# Side-chain substitutions in a minibinder against a Rhizobium tail terminator

The target is a tail terminator protein from Rhizobium, possibly just one domain of it, and the starting design is a helical minibinder of 67 residues.

Target: MATFSDAVNAIEARLRDNWSATPIAFENDNEPETAGPDGKRKPWVLCEVVTTRSAIKSVGRPGNHITVTNGIVALTLFVPRGGGKTGREQARILADDLADIFRTVRFHQVEPGVYVQTWTPEIGPGNHAKSENPSGSWWAMSIMTPFEFYHRA

Starting design: MSRRRRRFIAYELLLLARRLGLRDPEPEIEEILDELAEEFGEVEDEEDFAEALDEAVRRFRRRARRR

Modelled complex:
């Protein structure tokens, strides 16, 4: 039986398999090593998979019910603050590349009717006042991609 | 505020609710979104959108502390 945990694992695996430009942190990970003795911080990405609504979509036919869980693949790109125009441009390139990983794709087809379908990613503005990121002065951009997880019950 | 930008802020607040362990955040999120739509009107440039998002986060944190 396919579970939400299977969908999360598939989403995380897709990111891991397709993204090598920066370190990735998943939920309950420590923040990656950022500043070393040289004082230079590196960009990094946080991946969070969140349900927005869980719903059963029944078609009303005996023995052929479709179950759908809706969620968001939330990618947060952190870059060092203070990079100016060049830093913003570089961050936007990374954000575009991240968005493409989950742009309208279907994966995790383990059996008929079981798969993850993502839709259109949306890239938000750079964020100046992320108070929940106190460890450093980061400029952050969010890439939010809706997904649907389909399975039969 | 456009439907697209409203949806983006909604997602950000859902993420925040999850990080804070809050249940059933949707009514408070919708209330904040309604407030911001009225106060910010049409949000056309990126700086105004970023400001709206920051304000949404601040308001949601205040409401979360009251729970």
């Amino acid at each position: 039986m396919a579970t939400f945990s299977d969908a999360v694992n598939a989403i995380e695996a897709r990111l891991r398999d397709n993204w090598s430009a920066t370190p990735i942190a998943f939920e309950n990970d420590n923040e990656p090593e950022t500043a070393g003795p040289d004082g230079k911080r590196k960009p990094w990405v946080l991946c969070e998979v969140v349900t927005t609504r869980s719903a059963i979509k029944s078609v009303g036919r005996p023995g052929n019910h479709i179950t759908v869980t809706n969620g968001i693949v939330a990618l947060t790109l952190f870059v060092p603050r203070g990079g100016g125009k060049t830093g913003r441009e570089q961050a936007r390139i990374l954000a575009d590349d991240l968005a493409d990983i989950f742009r309208t794709v279907r994966f995790h087809q383990v059996e008929p009717g079981v798969y993850v379908q993502t839709w259109t990613p949306e890239i938000g503005p750079g964020n100046h006042a992320k108070s929940e990121n106190p460890s450093g002065s980061w400029w952050a951009m969010s890439i939010m991609t809706p997904f649907e997880f389909y399975h039969r019950a | 505020m456009s439907r697209r930008r409203r949806r983006f802020i909604a997602y950000e607040l859902l993420l925040l609710a999850r990080r804070l362990g809050l249940r059933d955040p949707e009514p408070e999120i919708e209330e904040i979104l309604d407030e911001l739509a009225e106060e910010f009107g049409e949000v056309e440039d990126e700086e105004d959108f970023a400001e709206a998002l920051d304000e949404a986060v601040r308001r949601f944190r205040r409401r979360a502390r009251r729970r």

All structures and binding effects described here come from computation, not from experiment.

The binder lays helix 1 across the target's strands. Its F8, Y11 and L15 meet a largely hydrophobic patch that includes the target's V50, I72, A74 and M144. Salt bridges surround this patch, linking binder R7 to target E122, E12 to K130, R18 to E27 and R19 to E48.

Helix 3 follows a target loop, with binder F49 and A50 against P125 and D54 hydrogen bonded to N127. Binder E46 and R61 pair with the target's R92 and E132, respectively. Each round makes a substitution in the best design so far and is judged against that design.

## Round 1: E12N

The predicted effect of E12N, in helix 1, is neutral. The glutamate forms a salt bridge with the target's K130, hydrogen bonds to S142 and rests against M144, while the shorter, uncharged asparagine only grazes S142 and M144. The bridge therefore seems dispensable, although new contacts from binder Y11 and L14 may offset its loss. The starting design stays.

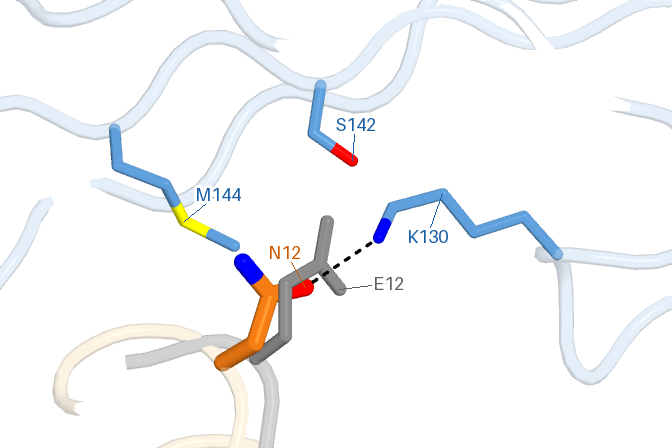
E12N near K130, S142 and M144, with the old side chain in gray, the new one in orange and the target's residues in blue. Here and below, any dashes link polar atoms that lie close in one sampled model; the text goes by what most predictions agree on, which may be fewer bonds.

## Round 2: E46Y

E46Y, in helix 3, makes no real difference to the prediction. The binder gives up its salt bridge with the target's R92, and the tyrosine leans on target P125 instead. This may be an even trade, or neither contact may be worth much. E46 is retained.

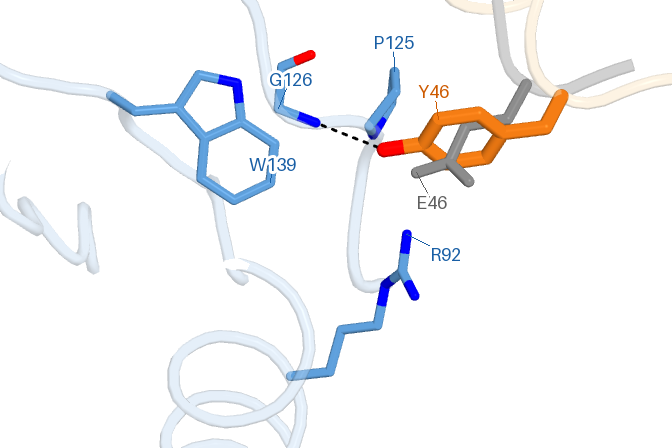
E46Y with the target's R92, P125, G126 and W139.

## Round 3: R4H

With R4H, near the start of helix 1, predicted binding is about the same. The arginine lies against the target's E122, and histidine keeps that contact while adding a hydrogen bond. An extra bond at a probably exposed edge may earn little, since water competes for it. The substitution is not kept.

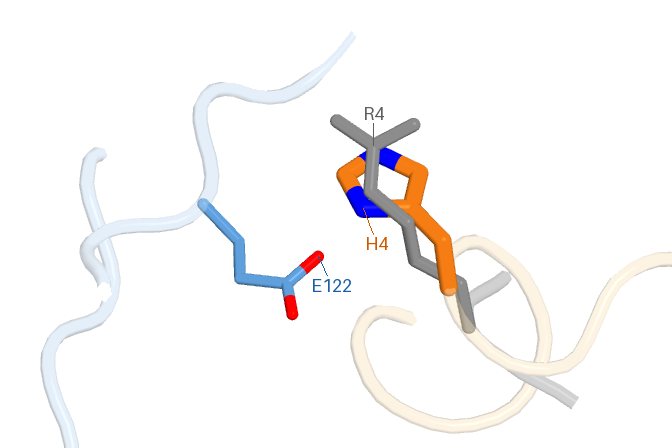
R4H beside the target's E122.

## Round 4: L14V

L14V has a neutral predicted effect. Neither leucine nor the smaller valine makes a lasting target contact from this helix 1 position in these models, so there is little to gain or lose directly. The binder keeps L14.

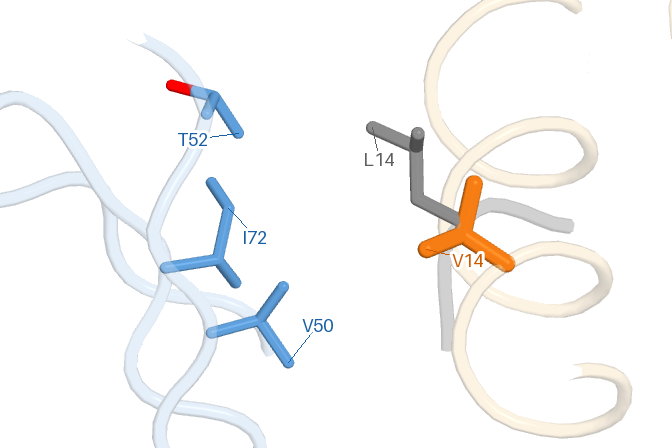
L14V with the target's V50, T52 and I72.

## Round 5: A50P

For A50P, the predicted effect is strongly negative. The binder's alanine sits in helix 3 against the target's P125, and with proline there the complex can no longer be modelled with confidence. Proline lacks the backbone NH that a helix uses for hydrogen bonding, so distortion of helix 3 is a plausible cause, though there are no reliable contacts to check. A50 stays.

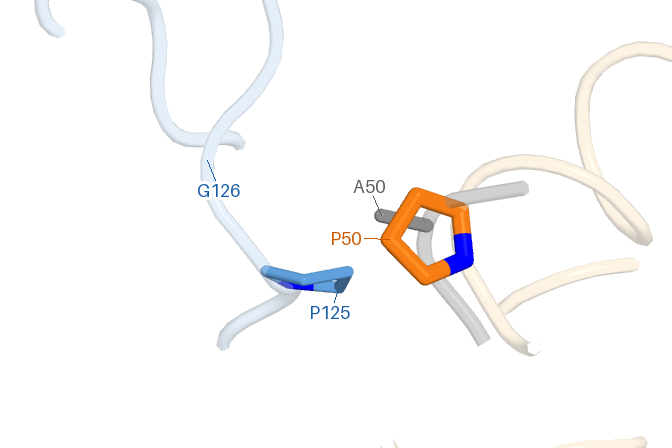
A50P beside the target's P125 and G126.

## Round 6: Y11A

Y11A leaves the prediction essentially unchanged. The helix 1 tyrosine touches the target's I72 and M144, whereas alanine reaches only M144. Removing a whole ring at no apparent cost suggests that this residue contributes less than its size implies. The starting design is still the best design so far.

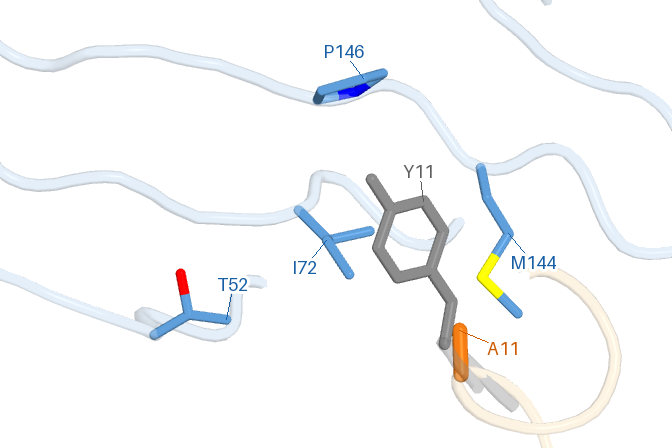
Y11A with the target's T52, I72, M144 and P146.

## Round 7: F49Y

The predicted effect of F49Y, in helix 3, is positive. Both rings lie against the target's P125, a common pairing of an aromatic face with proline. Elsewhere, binder E12 settles against target K130, and binder L15 loses touch with target V50.

The added hydroxyl shows no hydrogen bond to the target, so the contacts do not really explain the gain. It may simply suit a partly exposed site. F49Y is carried forward.

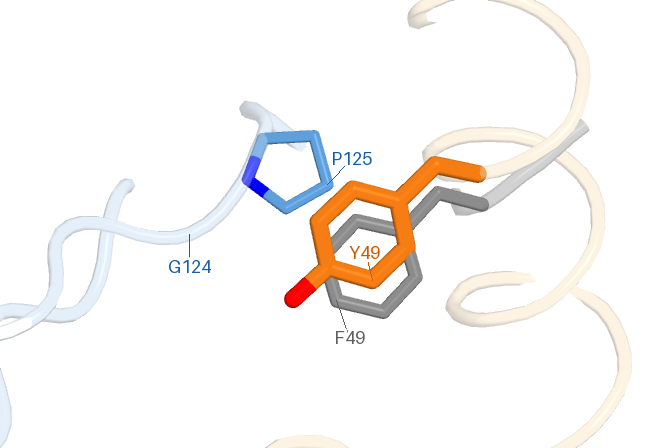
F49Y against the target's G124 and P125.

## Round 8: P27E

P27E, in the binder's helix 2, is predicted to be neutral. Neither the proline nor the glutamate has a persistent contact with the target, which fits the lack of response. The F49Y design remains the best design so far.

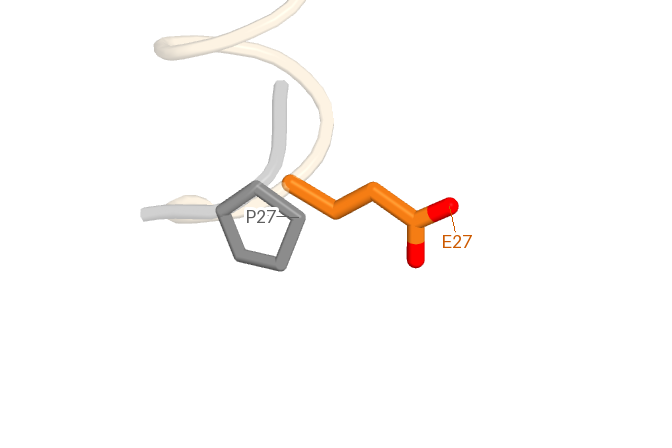
P27E, with no target residue close enough to be drawn.

## Round 9: E12Y

E12Y has a positive predicted effect. The glutamate's salt bridge to the target's K130 and hydrogen bond to S142 give way to a ring lying over S142 and M144. Along helix 1, binder F8, Y11 and L14 gain contacts with target P125, P146 and I72, respectively, while helix 3 loses some with target N127 and A129.

Asparagine also gave up the bridge but brought no benefit, so removing the charge is probably not enough. A likelier explanation is that the broad ring covers the surface around M144 better. E12Y joins F49Y in the best design so far.

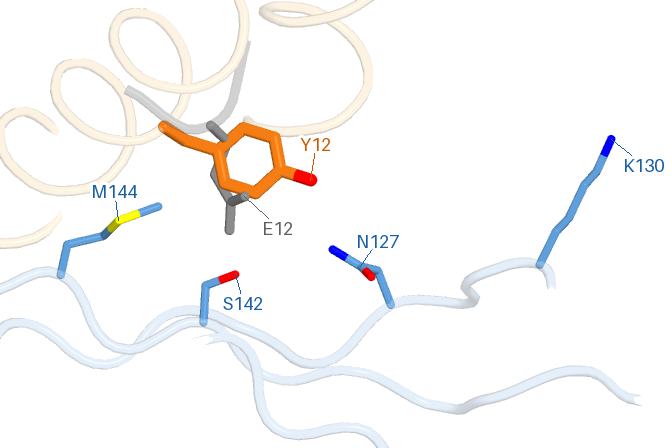
E12Y with the target's N127, K130, S142 and M144.

## Round 10: R4K

The prediction hardly moves with R4K. In the current design, binder R4 forms a salt bridge with the target's E122, which lysine only brushes. Together with the histidine result, this suggests a forgiving position, perhaps because binder R7 already pairs with the same glutamate. R4 is retained.

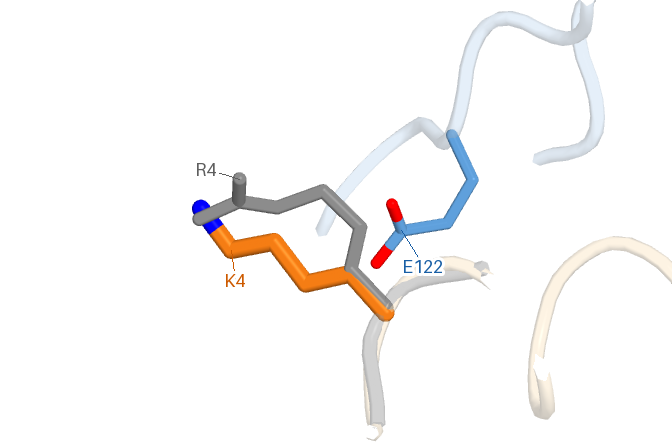
R4K beside the target's E122.

## Round 11: Y11W

Y11W comes out neutral in its predicted effect. Tryptophan touches the same target residues that tyrosine now does: I72, E122, M144 and P146. Binder F8, L14 and Y49 each lose some contact. With neither alanine nor tryptophan making a difference, size seems to matter little here, and Y11 stays.

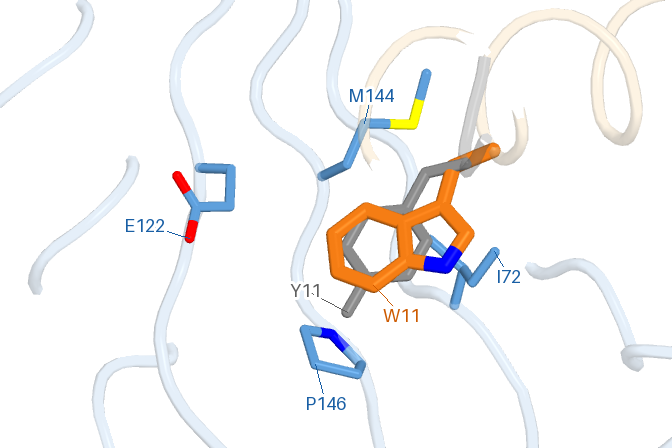
Y11W among the target's I72, E122, M144 and P146.

## Round 12: R19W

The predicted effect of R19W, in helix 1, is large and negative. Arginine forms a salt bridge with the target's E48. Tryptophan still touches that glutamate and even hydrogen bonds to it, but carries no charge. Binder L15 also comes away from target V50 and M144, and binder R18 loses its hydrogen bond to the backbone of target V49. A neutral donor is apparently a poor replacement for the ion pair, though bulk could also contribute. R19 stays.

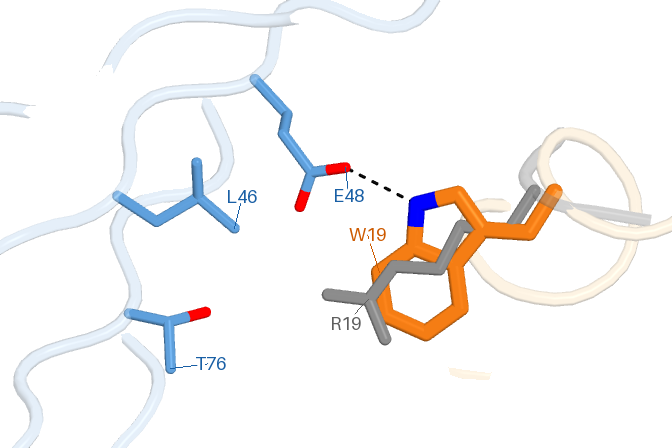
R19W with the target's L46, E48 and T76.

## Round 13: R19L

R19L has a strongly negative predicted effect. Leucine cannot form the salt bridge and makes only glancing contact with the target's E48. Binder Y12 loses target S142, and binder L15 again loses V50 and M144. Since a large aromatic and a smaller aliphatic residue both do badly, the missing positive charge is the simplest shared explanation. The arginine is kept.

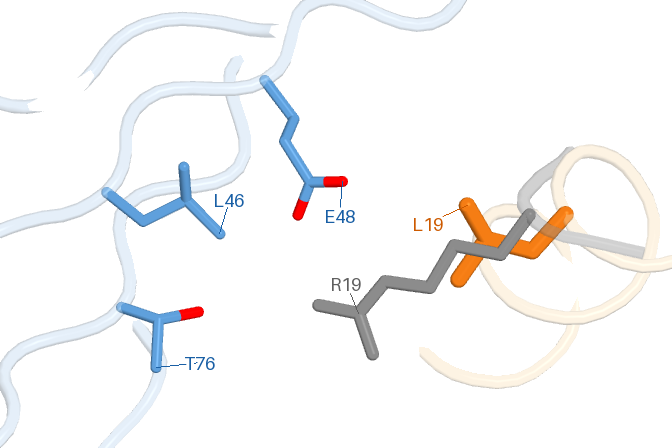
R19L with the target's L46, E48 and T76.

## Round 14: L15E

For L15E the predicted effect is neutral, but the binder adopts a different pose. The helix 1 leucine nestles among the target's E48, V50, A74 and M144, while the glutamate touches I72 instead. A negative charge would be expected to sit poorly in a greasy patch beside E48, which may explain the move. The result therefore does not show that the original pose tolerates glutamate, and L15 is retained.

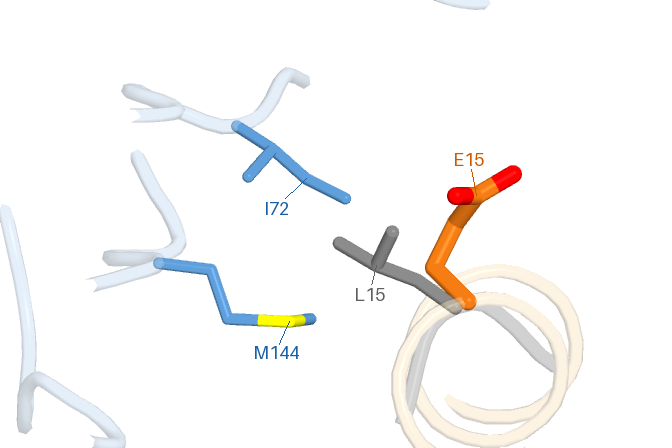
L15E near the target's I72 and M144, with the old binder laid onto the new pose.

## Round 15: R7E

R7E produces a large negative effect on predicted binding. The helix 1 arginine forms a salt bridge with the target's E122, whereas glutamate finds no stable partner, and binder L15 slips off target V50 and M144. The substitution both removes an attraction and brings like charges near each other, and this round cannot separate those causes. R7 stays.

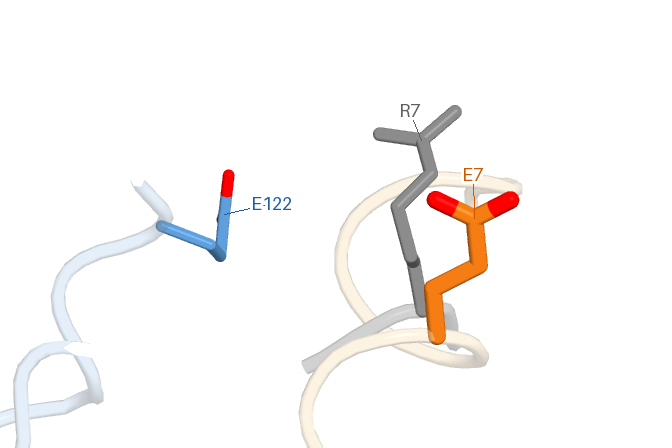
R7E beside the target's E122.

## Round 16: E46A

There is no appreciable predicted effect from E46A. In this design, binder E46 only skims the target's P125, and alanine has no steady contact. Elsewhere, binder E26 gains a contact with target R53, and Y49 loses one with target G124. As with tyrosine here, the result suggests the glutamate contributes little. The substitution is not kept.

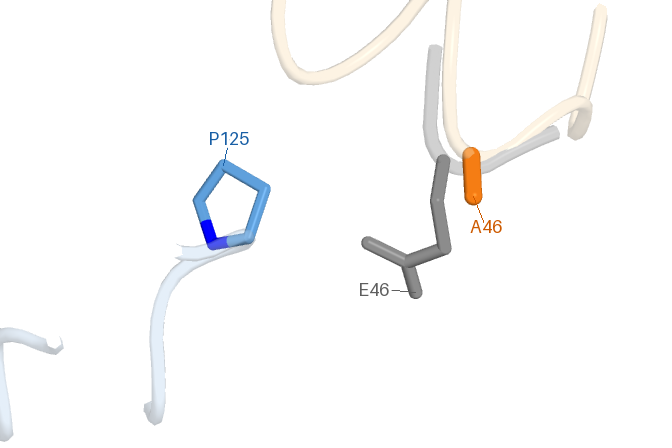
E46A near the target's P125.

## Round 17: R18H

With R18H, in helix 1, the predicted effect is positive. Arginine forms a salt bridge with the target's E27, hydrogen bonds to the backbone of V49 and rests on V50. Histidine stays against V50 and hydrogen bonds to E27, giving up the backbone bond.

Elsewhere, binder Y12 reaches target A129, and binder D54 hydrogen bonds to that residue's backbone. The compact ring may let the binder seat better against this loop, although the local contacts alone do not explain the gain. R18H is carried forward.

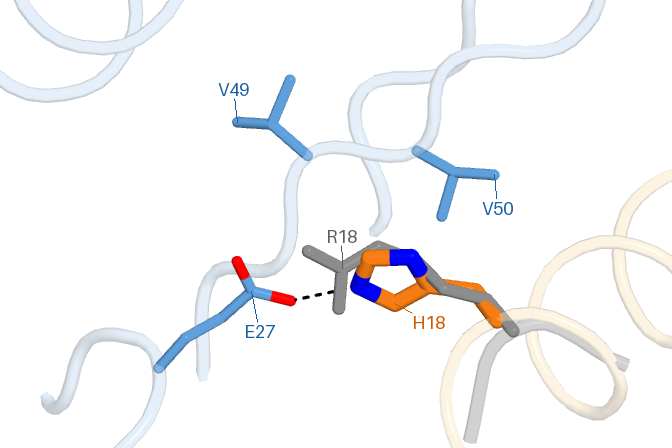
R18H with the target's E27, V49 and V50.

## The resulting design

The best design overall combines E12Y, R18H and F49Y. It is predicted to be far better than the starting design, and its interface is modelled with confidence.

Final design: MSRRRRRFIAYYLLLLAHRLGLRDPEPEIEEILDELAEEFGEVEDEEDYAEALDEAVRRFRRRARRR

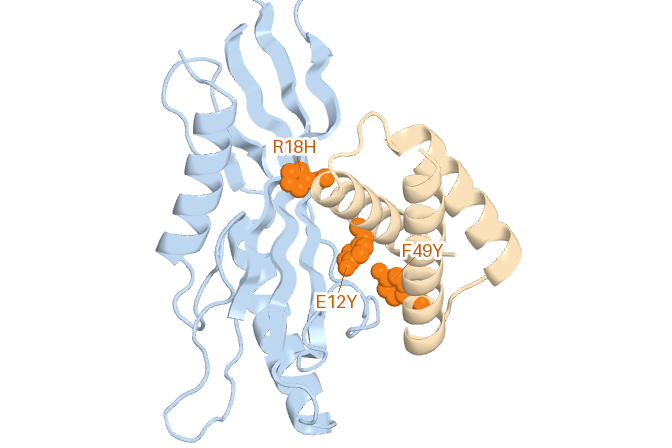
The whole final complex, with the target in pale blue, the binder in pale orange and the side chains that differ from the start as orange spheres.

## What this target wants from a binder

The predictions favor a helix that covers the strand surface around the target's M144, with positive charges facing the acidic residues on either side. The clearest preferences are for binder R7 opposite target E122 and binder R19 opposite target E48, with R19 also reaching E132 in the final model. Avoid reversing the charge at 7 or putting a hydrophobic residue at 19.

Between these anchors, the models favor tyrosine at binder position 12, over the target's S142 and M144. Binder F8 and L15 fill out the hydrophobic contact, though F8 was never varied and the only substitution at L15 changed the pose. Histidine is preferred to arginine at 18, beside the target's E27 and V50, so not every salt bridge is worth preserving.

On helix 3, the predictions favor tyrosine at 49 against the target's G124 and P125, and alanine over proline at 50. Binder positions 4, 11, 14, 27 and 46 tolerate the substitutions tried, with no predicted gain from any of them.